The target is a DUF465 domain-containing protein from Neiella.

Target sequence: MSDSNHALTHDFPEFYNRIRSLHIEDSDFRQQNERYHALDRQINALEARGVPIDDQTFVDMKMERANLKDALYQRLIER

Starting nanobody, numbered sequentially along the chain: QVQLQESGGGLVQAGGSLRLSCAGSGRTSALELTAWFRQAPGKEREFVSSILWEDGFAVYRDSVKGRFTIARDNAANAVYLQMNSLKPEDTAVYYCAALLTDSPNVYWGQGTQVTVSS

Computed backbone of the complex, before any changes:
């Protein structure tokens, strides 16, 4: 549970409690947050070892991560 | 360290399917991520797909989304790549690569040839 939203709580520590609540209560938020965490871990793991990944694929992965972060943030600032 | 052995390559007609396997041995308890790459003649090696061992979440290059599915089998220490709706441009040597939680190294297999005829 807590490990699956690690990346998002680092990005938005002021929303810690809301992130936890949404992760438990809202399946769409949970799925997006899990995807965000997993994608962030994959990008960081691949970059740290200098894996020979083509630039366009890496840009696409980083763009998806950014889009997920933005979508998750919009959910956090909703009333 | 970990050793990787690919299998399942072969010759198939366009529109066909193949299932690649990447069997791991050695320090498999440290597996963090396994990925598939491919290299066509005269081209650079390119990323195809990856999967995290912890939770099974997968990433795909755009050109294979919806056609390829990566999966892991924790009991067998193996990763599979199901390739459907194959196209001639999928022709390449396919390599698996593993990252371990406690190593900076990338561990590569020897590769398996996939040939898709039109």
């Amino acid at each position: 549970m807590s490990d699956s939203n690690h990346a998002l709580t680092h990005d938005f520590p002021e929303f810690y409690n809301r992130i936890r609540s949404l992760h438990i209560e809202d399946s769409d938020f949970r799925q997006q947050n899990e995807r965000y965490h997993a994608l962030d871990r994959q990008i960081n793991a691949l970059e740290a070892r200098g894996v020979p990944i083509d630039d366009q694929t890496f840009v696409d992965m980083k763009m998806e991560r950014a889009n997920l972060k933005d979508a998750l943030y919009q959910r956090l600032i909703e009333r | 360290q970990v050793q990787l052995q690919e299998s399942g390559g072969g010759l198939v007609q366009a529109g066909g399917s193949l299932r690649l396997s990447c069997a791991g041995s050695g320090r498999t308890s440290a597996l963090e991520l396994t990925a598939w790459f491919r290299q066509a003649p005269g081209k650079e090696r390119e990323f195809v797909s990856s999967i995290l061992w912890e939770d099974g979440f997968a990433v795909y290059r755009d050109s294979v989304k919806g056609r390829f599915t990566i999966a892991r089998d924790n009991a067998a220490n193996a990763v599979y790549l199901q390739m459907n709706s194959l196209k001639p441009e999928d022709t390449a040597v396919y390599y698996c690569a593993a990252l371990l939680t406690d190593s900076p190294n990338v561990y590569w297999g020897q590769g398996t040839q996939v040939t898709v005829s039109s």

All structures and binding outcomes here come from computation, and none has been measured.

## Candidate 1

Q: Binder Phe57, in CDR2, rests against target Arg35 and Ala38 and hydrogen-bonds to Gln42 through its backbone. Does Phe57→Leu damage binding?

A: It doesn't; predicted binding is stable, and the starting design remains the current lead. Leucine loses target Arg35 but keeps the other contacts, which apparently suffice.

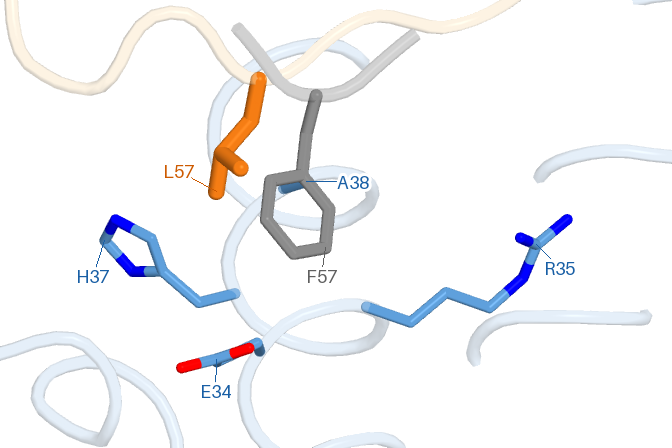
Phe57→Leu near target Glu34, Arg35, His37 and Ala38, with the old side chain gray, the new one orange and target residues blue. The close-ups each come from a single predicted structure, whose polar contacts are dashed; the description keeps to bonds found in a majority of the models.

## Candidate 2

Q: Binder Ile51, in CDR2, only grazes target Gln42. Will Ile51→Leu let the binder engage more strongly?

A: No, about as strongly in the model, so the substitution is set aside. Leucine, similar in size and chemistry, makes the same marginal contact.

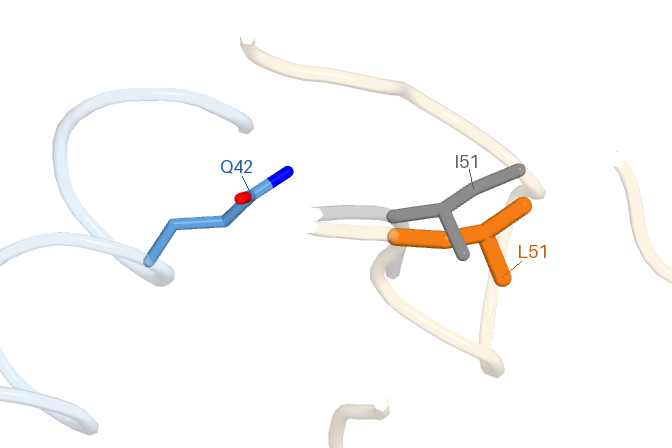
Ile51→Leu beside target Gln42.

## Candidate 3

Q: Binder Leu33, in CDR1, lies against target Gln42 and Leu46. Is the binder improved by Leu33→Tyr?

A: It appears not; predicted binding worsens sharply, and tyrosine is dropped. No reliable pose emerges. A bulky ring may not fit against this part of the helix.

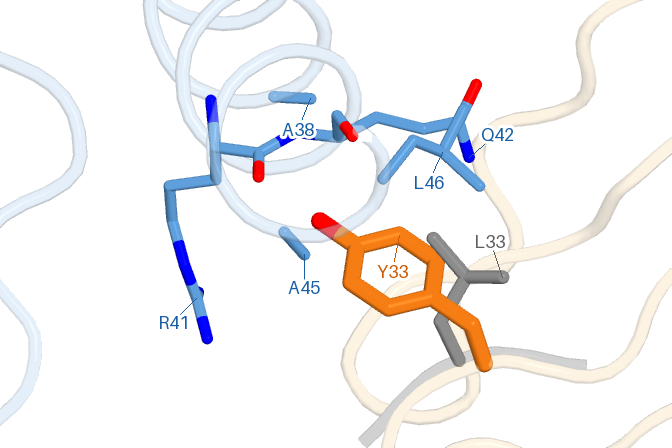
Leu33→Tyr near target Gln42, Ala45 and Leu46.

## Candidate 4

Q: In CDR2, binder Ser50 hydrogen-bonds to target Gln42, Leu52 touches target Ala38, Arg41 and Gln42, and Phe57 meets target Arg35, Ala38 and Gln42. Do Ser50→Ala, Leu52→Ile and Phe57→Ile together cost any binding?

A: Yes, much of the predicted binding is lost, and all three are discarded. The model cannot place the binder confidently. The missing hydroxyl or the branched isoleucines could disturb the fit around target Gln42, but their effects cannot be separated.

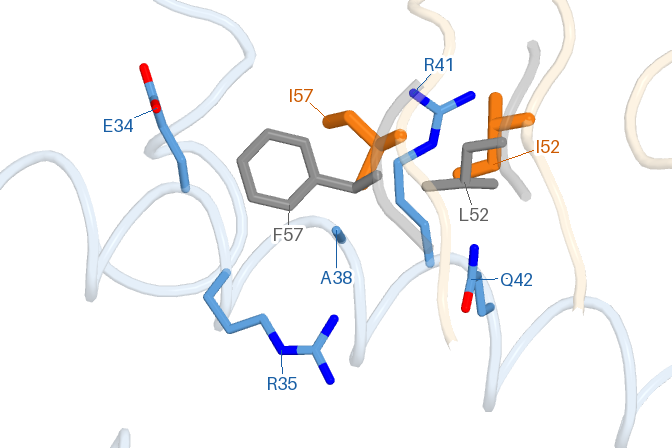
Phe57→Ile and Leu52→Ile near target Arg35, Ala38, Arg41 and Gln42.

## Candidate 5

Q: Binder Glu32, in CDR1, forms a salt bridge with target Arg49. What is the call on Glu32→Asp: keep, cut or indifferent?

A: Cut; predicted binding worsens. The shorter aspartate pairs with both target Arg41 and Arg49, so the contacts do not explain the decline. An extra salt bridge is no guarantee of improvement.

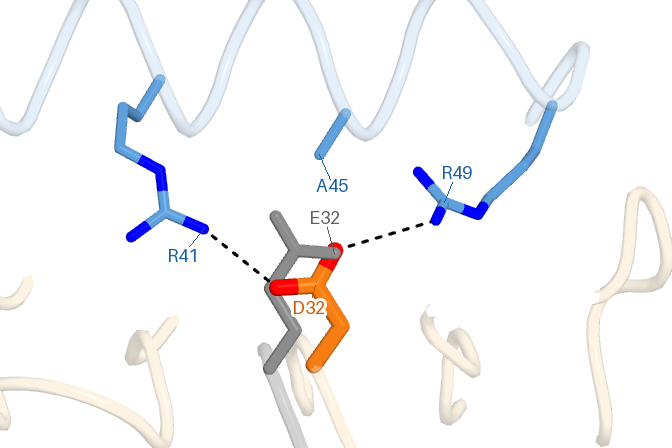
Glu32→Asp with target Arg41, Ala45 and Arg49.

## Candidate 6

Q: Binder Ser103, in CDR3, makes a backbone hydrogen bond to target Arg49. How does Ser103→Glu alter recognition?

A: Predicted recognition is essentially unchanged, and serine stays. The bond survives, probably because it does not depend on the side chain, and the new charge finds no partner.

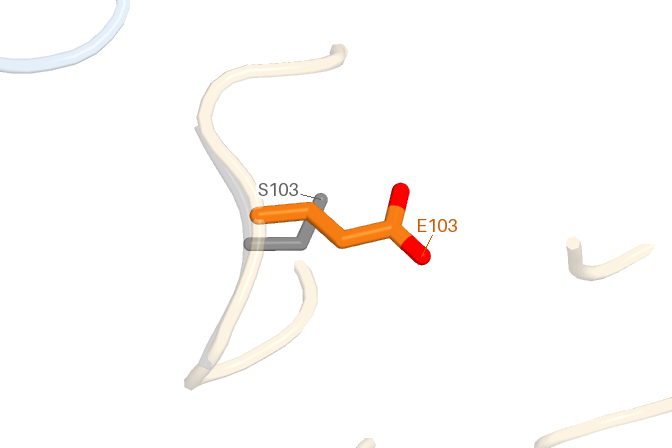
Ser103→Glu, with no target residue close enough to be drawn.

## Candidate 7

Q: Binder Glu32 pairs with target Arg49, binder Val59 in CDR2 touches target Gln42 and Met61, and binder Pro104 in CDR3 brushes target Arg49. Do Glu32→Ala, Val59→Tyr and Pro104→Val damage binding?

A: They do; predicted binding suffers badly, and the current lead stands. No dependable pose is found. Lost charge, crowding at binder position 59 or a looser loop could each contribute.

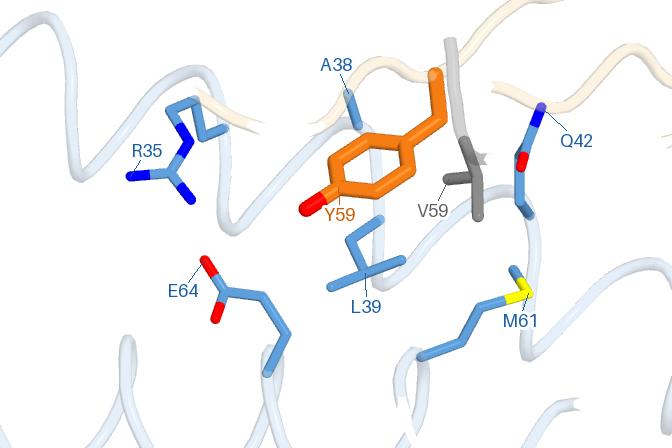
Val59→Tyr near target Leu39, Gln42, Met61 and Glu64.

## Candidate 8

Q: Binder Ser50 hydrogen-bonds to target Gln42. Will Ser50→Thr strengthen engagement?

A: No, the predicted strength is about the same, so serine remains. Threonine keeps the bond and adds contact with target Leu46, while binder Leu99 reaches target Val51. The extra methyl seems to fit without adding much.

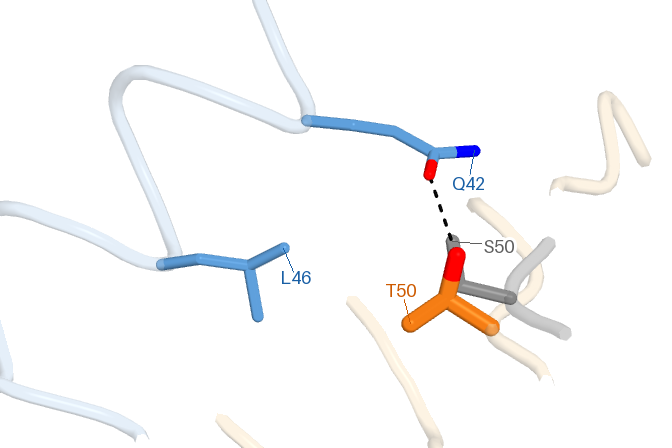
Ser50→Thr beside target Gln42 and Leu46.

## Candidate 9

Q: Binder Ser50 bonds to target Gln42, while binder Ser103 and Pro104 meet target Arg49, through a backbone bond and a glancing touch respectively. Is the binder improved by Ser50→Thr, Ser103→Trp and Pro104→Tyr?

A: It appears not; predicted binding falls steeply, the pose becomes uncertain, and the set is rejected. Threonine alone is tolerated, so suspicion falls on one or both large rings, which may distort CDR3.

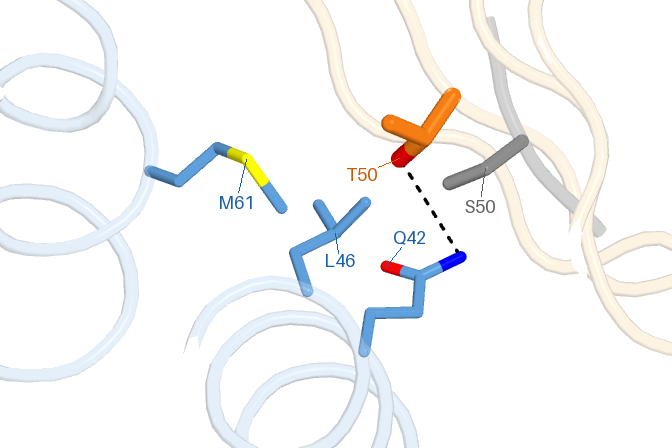
Ser50→Thr near target Gln42, Leu46 and Met61.

## Candidate 10

Q: Does Ser50→Asn, replacing the binder hydroxyl that bonds to target Gln42 with an amide, cost any binding?

A: Yes, some predicted binding is lost, and serine stays. No trustworthy pose results. Since serine and threonine both work, the site probably suits a compact hydroxyl better than a longer polar group.

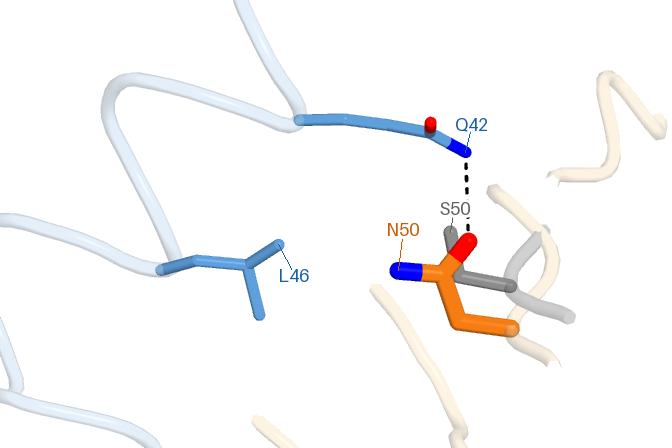
Ser50→Asn beside target Gln42 and Leu46.

## Candidate 11

Q: Binder Leu52 sits against target Ala38, Arg41 and Gln42. For Leu52→Tyr, is it keep, cut or indifferent?

A: Keep; predicted binding improves, and this becomes the current lead. Tyrosine contacts target Arg41 and Gln42 but leaves Ala38. Binder Phe57 gains target Leu39, while binder Val59 loses target Gln42. A flat ring may cover the long arginine and glutamine side chains better than leucine does.

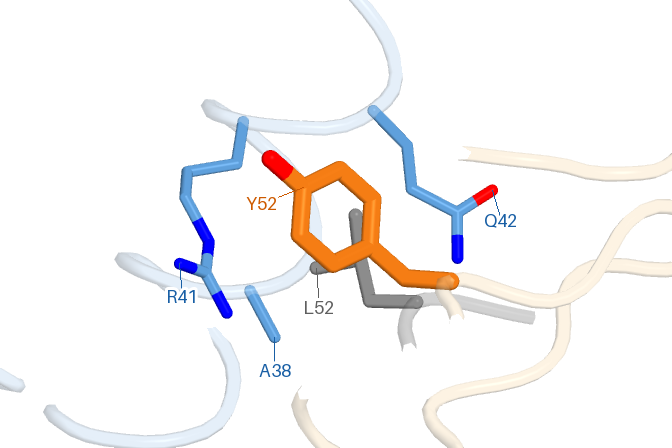
Leu52→Tyr with target Ala38, Arg41 and Gln42.

## Candidate 12

Q: Binder Asp55, in CDR2, forms a salt bridge with target Arg41. How does Asp55→Leu alter recognition?

A: Predicted recognition improves, and leucine joins Tyr52 in the current lead. It leans on target Glu34, where an uncharged side chain may be more welcome than another acid.

The interface also shifts, which could contribute. Binder Glu32 trades target Arg49 for Arg41, binder Glu54 loses its bridge to target Arg41, and binder Phe57 leaves target Leu39. In the framework, binder Arg45 now touches target Pro52, and binder Phe47 hydrogen-bonds to that proline, backbone to backbone.

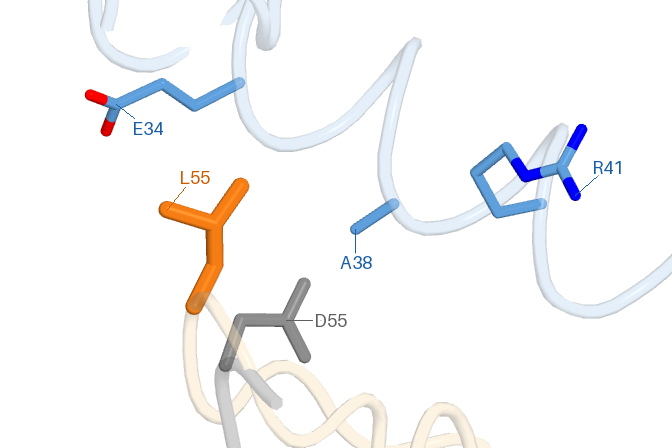
Asp55→Leu near target Glu34, Ala38 and Arg41.

## Candidate 13

Q: Binder Tyr52 now hydrogen-bonds to target His37 and lies against His37, Ala38, Arg41 and Gln42. Does Tyr52→Leu damage binding?

A: It does; predicted binding suffers, so tyrosine stays. Leucine touches only target Ala38 and Gln42. Binder Glu32 and Glu54 regain their earlier salt bridges and binder Leu55 reaches target Ala38, but the framework loses its hold on target Pro52. Tyrosine is favored with either residue at binder position 55, probably for its broad ring and here also its hydroxyl.

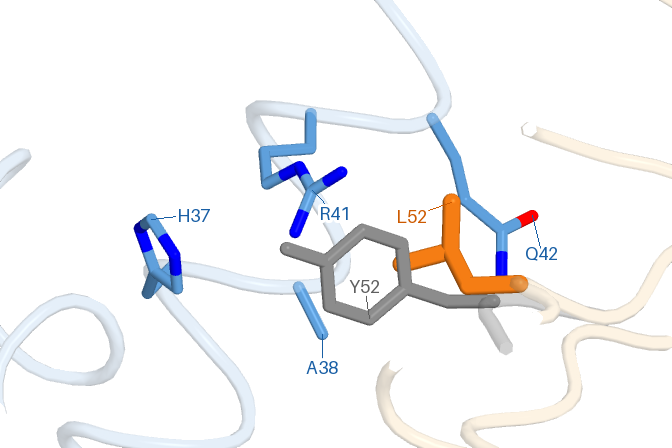
Tyr52→Leu with target His37, Ala38, Arg41 and Gln42.

## Candidate 14

Q: Binder Leu99, in CDR3, contacts target Ala45, Leu46 and Arg49. Will Leu99→Phe let the binder engage more strongly?

A: Yes, more strongly by prediction, and Phe99 enters the current lead. The ring keeps those contacts and extends to target Val51, plausibly covering more of the largely nonpolar patch where the helix gives way to a loop.

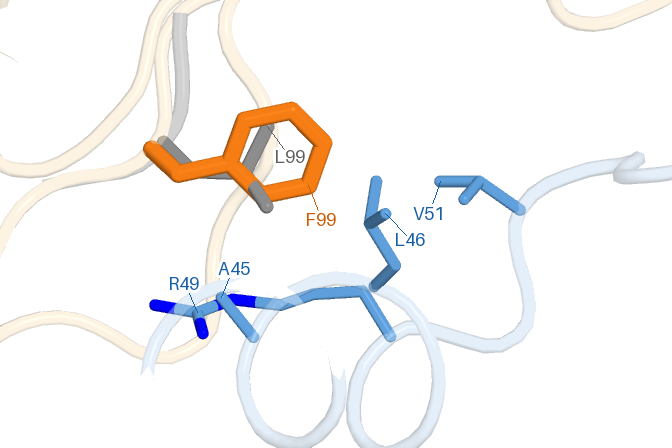
Leu99→Phe with target Ala45, Leu46, Arg49 and Val51.

## Candidate 15

Q: Binder Glu54, in CDR2, now touches target Met1 and hydrogen-bonds to its backbone. Is the binder improved by Glu54→Leu?

A: It appears not; predicted binding hardly changes, and glutamate remains. Leucine only skims target Asp3. Contacts with the possibly mobile end of the target chain seem dispensable.

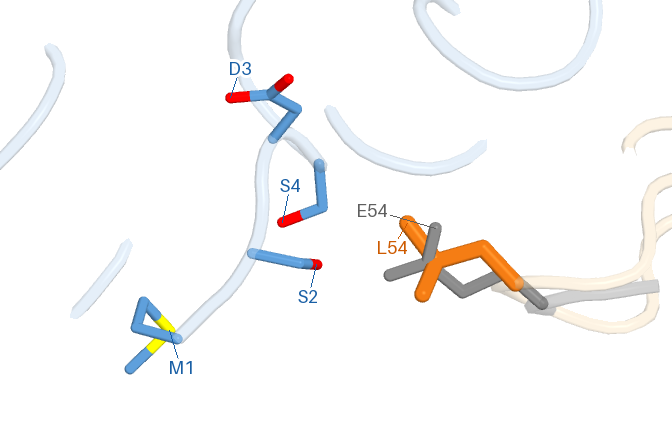
Glu54→Leu near target Met1, Ser2, Asp3 and Ser4.

## Candidate 16

Q: Binder Ile51 has only a faint contact with target Gln42. Does Ile51→Pro cost any binding?

A: Yes, the predicted loss is large, no convincing pose remains, and isoleucine stays. Since leucine is tolerated here, the likely problem is the backbone: proline restricts its shape and removes a hydrogen-bond donor, which could deform CDR2.

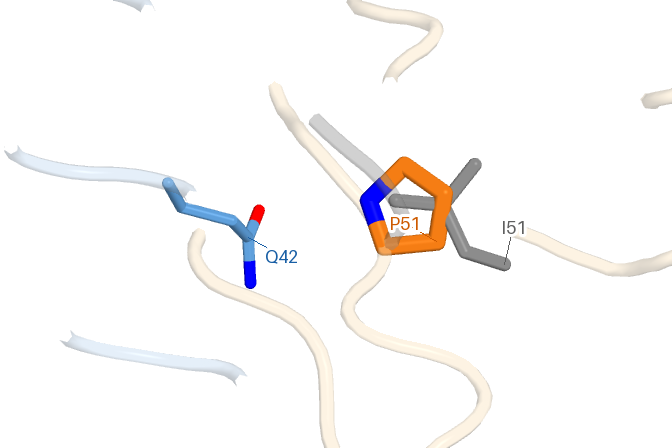
Ile51→Pro laid onto the earlier design's pose, beside target Gln42.

## Candidate 17

Q: Binder Leu33 contacts target Gln42 and Leu46, binder Phe57 meets target Arg35, Ala38 and Gln42, and binder Asn105 in CDR3 grazes target Arg49. Are Leu33→Ile, Phe57→Trp and Asn105→Glu a keep, a cut or indifferent?

A: Keep; predicted binding improves, and all three enter the current lead. Tryptophan retains phenylalanine's contacts and adds target Glu34. Isoleucine touches only target Gln42, and glutamate finds no steady partner. Binder Ile51 gains a backbone hydrogen bond to target Gln42. Wider coverage of the helix may help, but no single substitution can be credited.

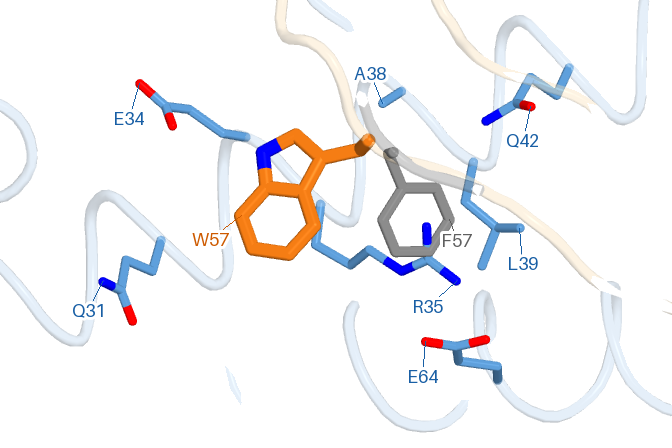
Phe57→Trp near target Glu34, Arg35, Ala38 and Gln42.

## What this target wants

Candidate 17 is the best design overall, with a confidently modelled interface and far better predicted binding than the start. It carries Leu33→Ile, Leu52→Tyr, Asp55→Leu, Phe57→Trp, Leu99→Phe and Asn105→Glu.

Final sequence: QVQLQESGGGLVQAGGSLRLSCAGSGRTSALEITAWFRQAPGKEREFVSSIYWELGWAVYRDSVKGRFTIARDNAANAVYLQMNSLKPEDTAVYYCAAFLTDSPEVYWGQGTQVTVSS

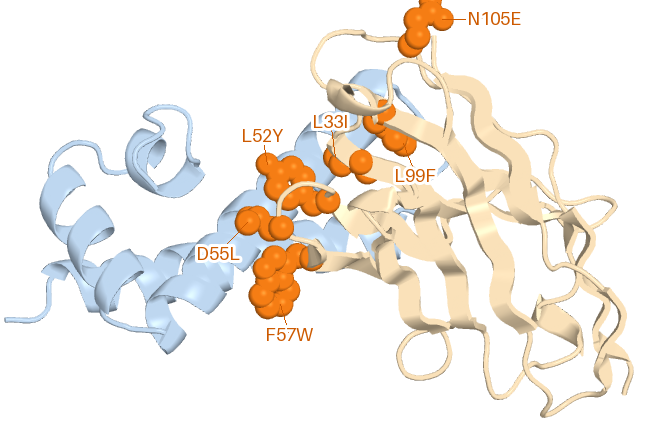
The whole final complex, with the target pale blue, the binder pale orange and side chains that differ from the start as orange spheres.

Along the target helix from Glu34 to Gln42, the predictions favor broad, uncharged side chains: tyrosine at binder position 52 and leucine at 55, with tryptophan at 57 as part of a successful combination. Target Gln42 is a hub for hydrogen bonds, served by a small hydroxyl at binder position 50 and the backbone at 51 and 57. Glutamate is preferred to aspartate at binder position 32, which finally pairs with target Arg41.

Around target Leu46, Arg49 and Val51, the predictions favor phenylalanine at binder position 99, alongside backbone bonds from binder Leu100 and Ser103 to target Arg49. Framework contacts, untested by substitution, complete the interface: binder Phe37, Arg45 and Phe47 hold the target loop around Pro52, and binder Arg61 pairs with target Asp54.

The predictions disfavor binder Tyr33, Asn50 and Pro51, and caution against paired large rings at 103 and 104. On this target they reward well-placed surface coverage more consistently than additional salt bridges.